# Designing a nanobody against a VRR-NUC domain protein

The target is a VRR-NUC domain-containing protein from uncultured Paraglaciecola sp.

Target sequence: MLTEAQEQKAVAQYLDYTGLLWCHVPNGGKRNKIIAANLKREGAKAGVPDILIFEPVHKFVGTAIELKIQKGGRLSEPQKEWLQALQDRNWCTRVCNGADYAIQVIKELYGV

Starting nanobody, numbered sequentially along the chain: QVQLQESGGGLVQPGGSLRLSCSASGSNFRHYNFGWYRQALGKQRELVANITFLGKTDYIDSVKGRFTISRDNAKNMVYLQMNSLKPEDTAVYFCNAVRSAYENSDDAEDYWGQGTQVTVSS

All structures and binding outcomes here are computed predictions, not measurements.

## The CDR3 loop and neighbouring CDR1

Problem: Binder Asp106 only grazes target Gly73. Does D106T leave binding unchanged from the parent, meaning the best design so far?

Solution: No, predicted binding falls sharply, and the starting design remains the parent. The variant has no reliable pose. So slight a contact does not explain the loss, though aspartate's charge or its influence on loop shape may matter.

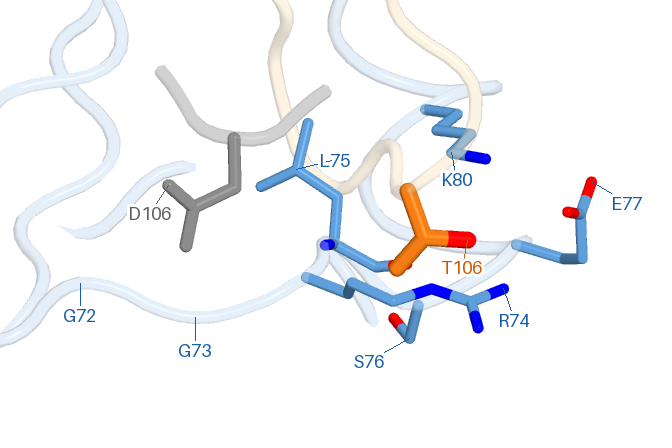
D106T laid onto the parent's pose, with the old side chain gray, the new one orange and target residues, including Gly73, Arg74 and Lys80, blue. Throughout, dashed lines are the polar contacts of just the one model drawn; the text follows the consensus of the predictions, so the two can differ.

Problem: Binder Asn104 rests against target Tyr101, and its backbone hydrogen-bonds to target Asn97. Would N104D be expected to raise or lower binding?

Solution: Lower it, most likely by a lot, so the parent stays. The new contacts are uncertain. Aspartate nearly matches asparagine in shape, which points to the added charge or the lost amide donor.

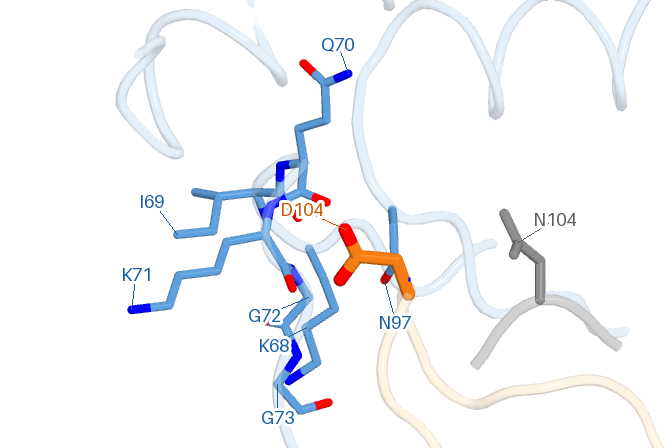
N104D on the parent's pose, with target Lys68, Lys71 and Asn97.

Problem: Binder Ser27 brushes target Asp88, binder Arg30 lies against target Phe60 and hydrogen-bonds to target Asn90, and the binder's Ser100 backbone bonds to target Arg94. Does S27G/R30M/S100D reduce the nanobody's hold?

Solution: Yes, the predicted hold is greatly reduced, and the edits are dropped. No dependable pose emerges. Glycine could loosen CDR1, or aspartate could disturb CDR3, but the three effects cannot be separated.

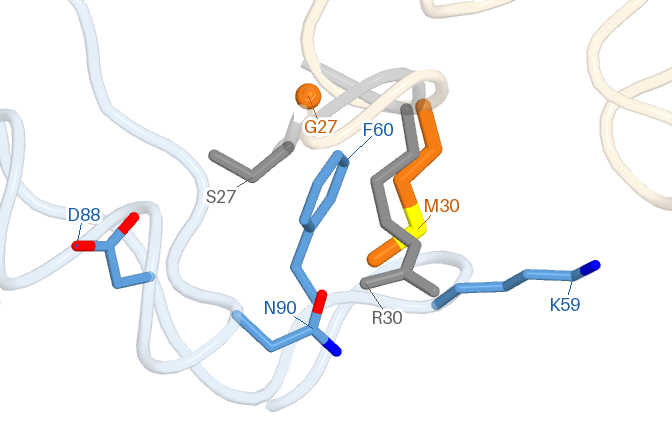
R30M and S27G, with target Lys59, Phe60, Asp88 and Asn90.

Problem: D106V puts a hydrophobic side chain where binder Asp106 skims target Gly73. Is this design an improvement over the parent?

Solution: No, it is a large predicted step backward, with no trustworthy pose, and is discarded. Valine and threonine are both uncharged and branched near the backbone, and either feature may suit this loop poorly.

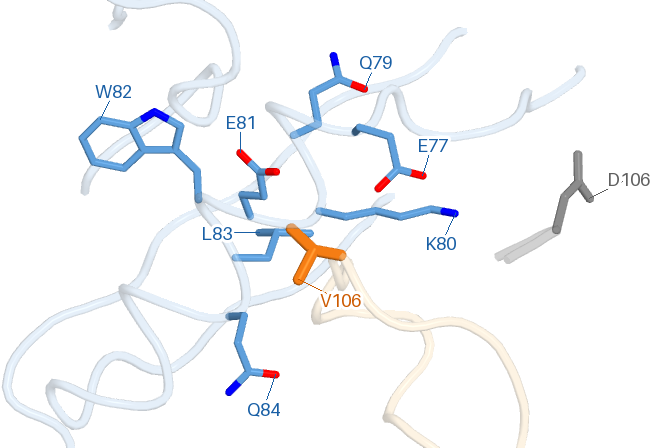
D106V on the parent's pose, with target Glu77, Lys80 and Gln84.

Problem: Binder Arg99 hydrogen-bonds to target Gln84 and Gln87. Binder Ala101 touches target Thr93 and pairs backbones with target Val95, while binder Tyr102 nestles against target Leu75, Leu83 and Val95. What is the binding outcome of R99K/A101P/Y102N?

Solution: A steep predicted reduction, so the parent stands. The pose is unresolved. Proline lacks the amide hydrogen often used in backbone pairing, and asparagine covers hydrophobic surface poorly, so either could contribute.

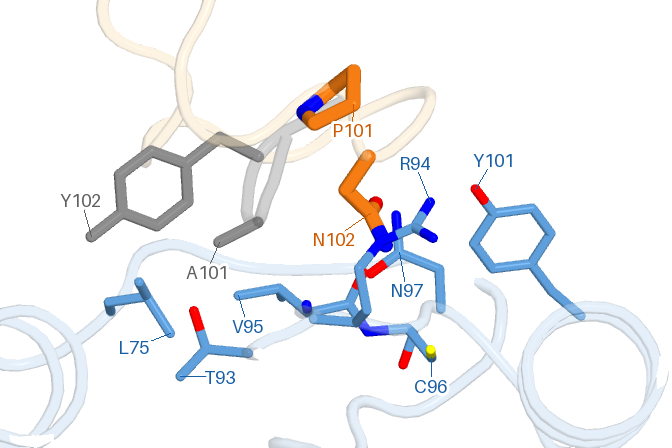
Y102N and A101P on the parent's pose, with target Leu75, Thr93 and Val95.

Problem: Binder Arg99 meets target Gln84 and Gln87, binder Asn104 meets target Asn97 and Tyr101, and binder Asp106 just reaches target Gly73. Does R99T/N104Y/D106L leave binding unchanged?

Solution: No, modelled binding drops heavily, and nothing is kept. The nanobody cannot be placed reliably. Replacing Asp106 may be enough, judging by the single edits there, but the other changes could add to the loss.

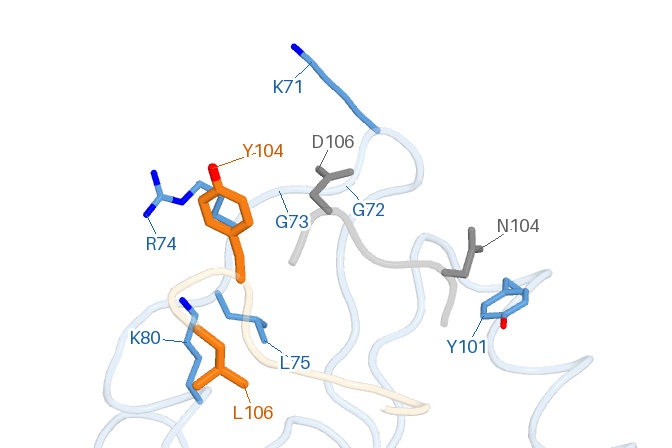
N104Y and D106L on the parent's pose, with target Gly73, Arg74 and Tyr101.

Problem: Binder Glu103 forms a salt bridge with target Arg94. Would E103M be expected to raise or lower binding?

Solution: Lower it, most likely, though less drastically than the preceding edits. Glu103 stays. The new pose is uncertain, but neutral methionine cannot form a salt bridge, which probably accounts for the decline.

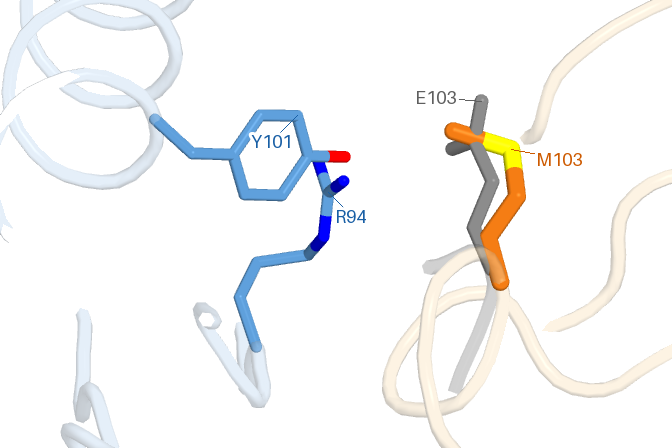
E103M, with target Arg94 and Tyr101.

## CDR1 and CDR2 around target Phe60

Problem: Binder Arg30 leans on target Phe60 and hydrogen-bonds to target Asn90. Does R30V weaken the hold on the target?

Solution: No, the predicted hold is about the same, and the parent is retained. Val30 only brushes target Phe60, and binder Arg99 stops packing against target Gln87. Meanwhile binder Asp106 settles against target Gly73, and binder Asp107 gains a salt bridge to target Arg74. Either Arg30 contributes little or these gains offset its loss.

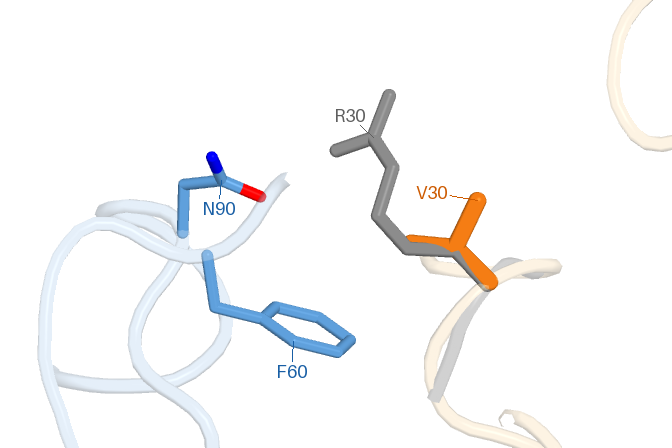
R30V, with target Phe60 and Asn90.

Problem: Binder Arg30 contacts target Phe60 and Asn90, binder Phe53 sits on target Phe60 and Cys92, and binder Gly55 has no lasting contact. Is R30Q/F53Y/G55D an improvement over the parent?

Solution: Yes, a predicted improvement, and it becomes the parent. Binder Tyr53 keeps the old ring's contacts, adds target Arg94 and Leu109, and hydrogen-bonds to that arginine. Binder Gln30 keeps only the bond to target Asn90, binder Asp55 has no stable partner, and binder Asp106 packs against target Gly73. The tyrosine hydroxyl is a plausible cause, but no design isolates it.

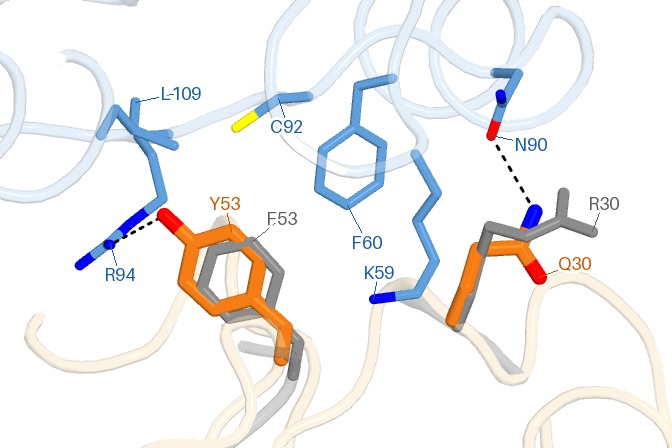
F53Y and R30Q, with target Phe60, Asn90, Cys92, Arg94 and Leu109.

Problem: Binder Tyr53 now spans target Phe60, Cys92, Arg94 and Leu109. What is the binding outcome of Y53S?

Solution: A large reduction in computed binding, so Tyr53 stays. No convincing pose remains. Serine retains a hydroxyl but is probably too short to cover this largely hydrophobic patch or reach target Arg94.

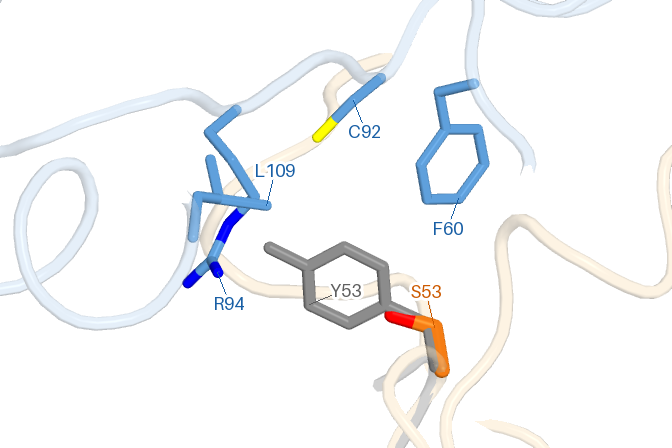
Y53S on the parent's pose, with target Phe60, Cys92, Arg94 and Leu109.

Problem: Y53T replaces the same ring, and its hydrogen bond to target Arg94, with a side chain one methyl larger than serine. Does it leave binding unchanged?

Solution: No, predicted binding goes far down, and the edit is rejected. Its contacts cannot be assigned. Together, the two designs suggest that a small hydroxyl-bearing residue cannot stand in for the aromatic surface.

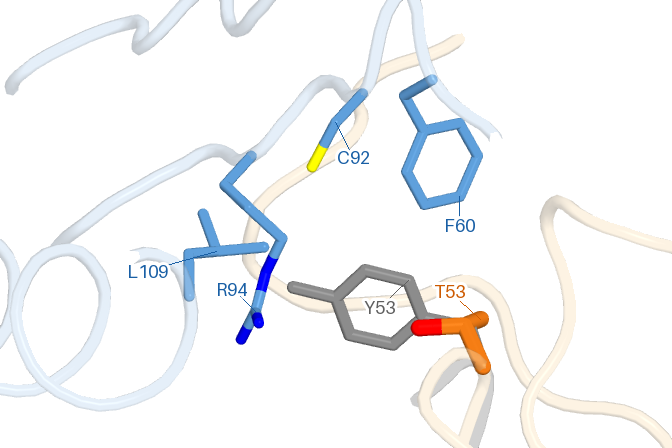
Y53T on the parent's pose, with target Phe60, Cys92, Arg94 and Leu109.

## The rim and the contacts across the loops

Problem: Binder Ala108 makes no persistent contact with the target. Would A108R be expected to raise or lower binding?

Solution: Raise it, most likely, and this design is the new parent. Arg108 has no steady contact either, and binder Arg99 loses its hydrogen bond to target Gln84. The contacts do not explain the gain.

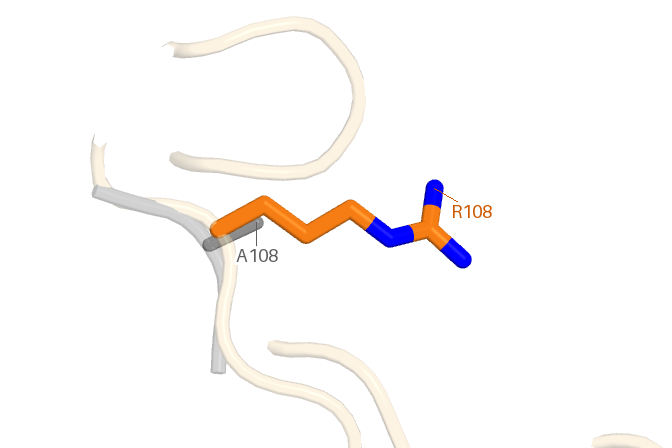
A108R, with no target residue near enough to be drawn.

Problem: Binder Asn28 hydrogen-bonds to target Asp88, and binder Tyr102 covers target Leu75, Leu83 and Val95. Binder Asp106 now bonds to the target's Gly73 backbone and, through its own backbone, to target Arg74. Does N28L/Y102H/D106W reduce the hold?

Solution: Yes, the modelled hold is much weaker, and the parent is unchanged. Without a reliable pose, lost hydrogen bonds, histidine's smaller, more polar ring and crowding by tryptophan all remain possible causes.

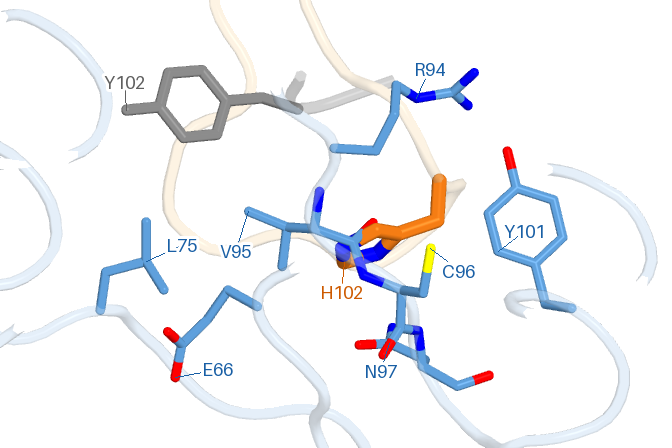
Y102H on the parent's pose, with target Leu75, Arg94 and Val95.

Problem: Binder Leu54 lies against target His58, Glu108 and Leu109. Binder Glu103 pairs with target Arg94 and hydrogen-bonds to target Tyr101. Binder Asp107 forms salt bridges with target Arg74 and Lys80 and bonds to the target's Leu75 backbone. Is L54N/E103Y/D107F an improvement?

Solution: No, it is a major predicted step backward and is set aside. The pose is undetermined. Removing two acids that face basic target residues is probably costly, as E103M suggests for one of them, and losing leucine's packing may compound it.

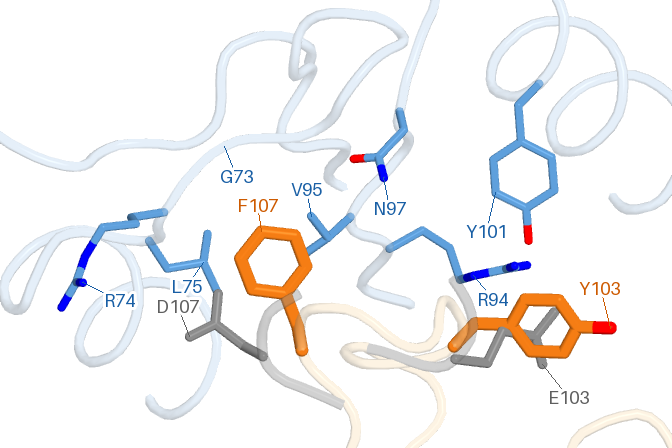
D107F and E103Y, with target Arg74, Leu75, Arg94 and Tyr101.

Problem: In the current parent, binder Asp55 forms a salt bridge with target Lys59. What is the binding outcome of D55N?

Solution: A large predicted reduction, so Asp55 is kept. Asn55 finds no lasting partner, and binder Glu103 also loses its salt bridge to target Arg94. Because the edit preserves size, negative charge appears to be what counts here.

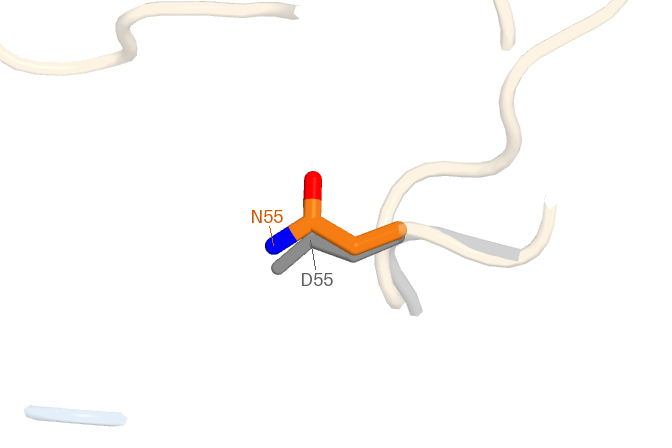
D55N, with the parent laid onto the new pose and no target residue close enough to draw.

Problem: Binder Tyr53 occupies the patch around target Phe60, binder Asn104 hydrogen-bonds to target Asn97 and Tyr101, and binder Asp107 bridges target Arg74 and Lys80. Does Y53Q/N104R/D107N leave binding unchanged?

Solution: No, computed binding falls steeply, and the parent stays. No credible pose is found. The design removes a ring and an acid while adding positive charge near a basic surface, and any of these could be responsible.

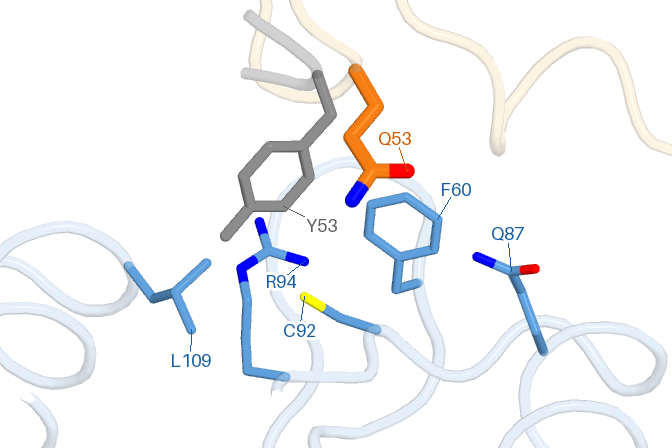
Y53Q, with target Phe60, Gln87, Cys92, Arg94 and Leu109.

Problem: Binder Arg99 rests on target Gln87 and hydrogen-bonds to it. Would R99N be expected to raise or lower binding?

Solution: Raise it, most likely, and the edit is carried forward. Asn99 keeps the hydrogen bond without the packing. Binder Asn28, His31 and Asp107 gain packing against target Gln87, Asn90 and Lys80, respectively. Binder Tyr102 and Asp107 stop packing against target Leu75, as does binder Glu103 against target Arg94. The shorter, neutral side chain may let the loops seat more comfortably.

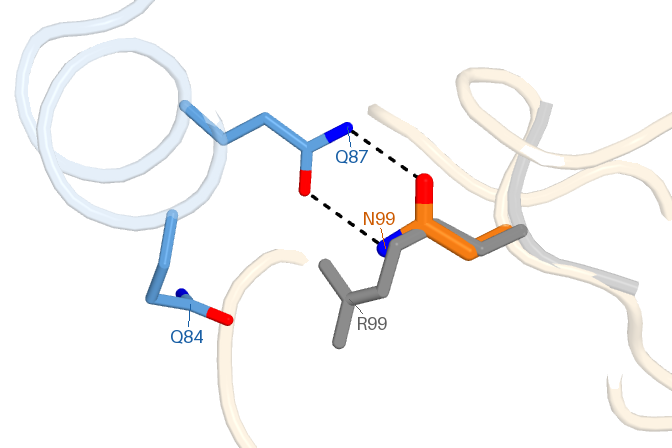
R99N, with target Gln84 and Gln87.

## The whole interface

The best design carries R30Q/F53Y/G55D/R99N/A108R. It is predicted to bind far better than the start, and its interface is modelled with confidence.

Final sequence: QVQLQESGGGLVQPGGSLRLSCSASGSNFQHYNFGWYRQALGKQRELVANITYLDKTDYIDSVKGRFTISRDNAKNMVYLQMNSLKPEDTAVYFCNAVNSAYENSDDREDYWGQGTQVTVSS

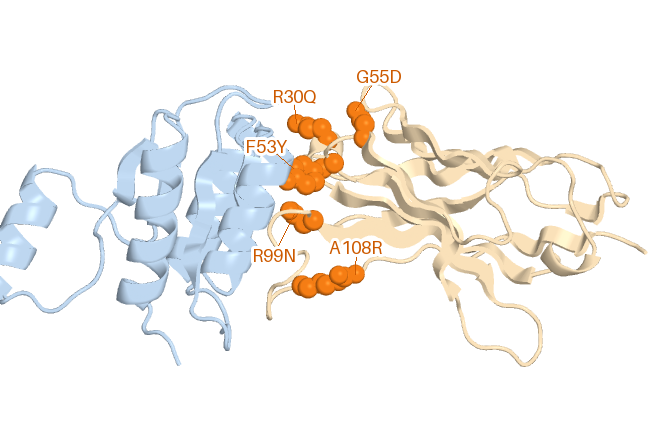
The final complex, with the target pale blue, the binder pale orange and side chains that differ from the start as orange spheres.

The predictions favor an aromatic ring at binder position 53, with tyrosine covering target Phe60, Cys92, Arg94 and Leu109. Binder His31, Leu54 and Tyr102 supply further packing, although none is tested alone.

They also favor acids opposite the target's basic residues: binder Asp55 at target Lys59, binder Glu103 at target Arg94 and, on less direct evidence, binder Asp107 at target Arg74 and Lys80. Aspartate is preferred at binder 106, beside target Gly73, while neutral asparagine suits binder 99 and 104. Binder positions 100 and 101 make backbone hydrogen bonds to target Arg94 and Val95 that seem worth preserving. Binder position 30 tolerates some change, and arginine is favored at binder 108 without a steady contact.

The binder changes to avoid, by these predictions, are small polar residues at 53, loss of charge at 55 or 103, aspartate at 104, and threonine or valine at 106.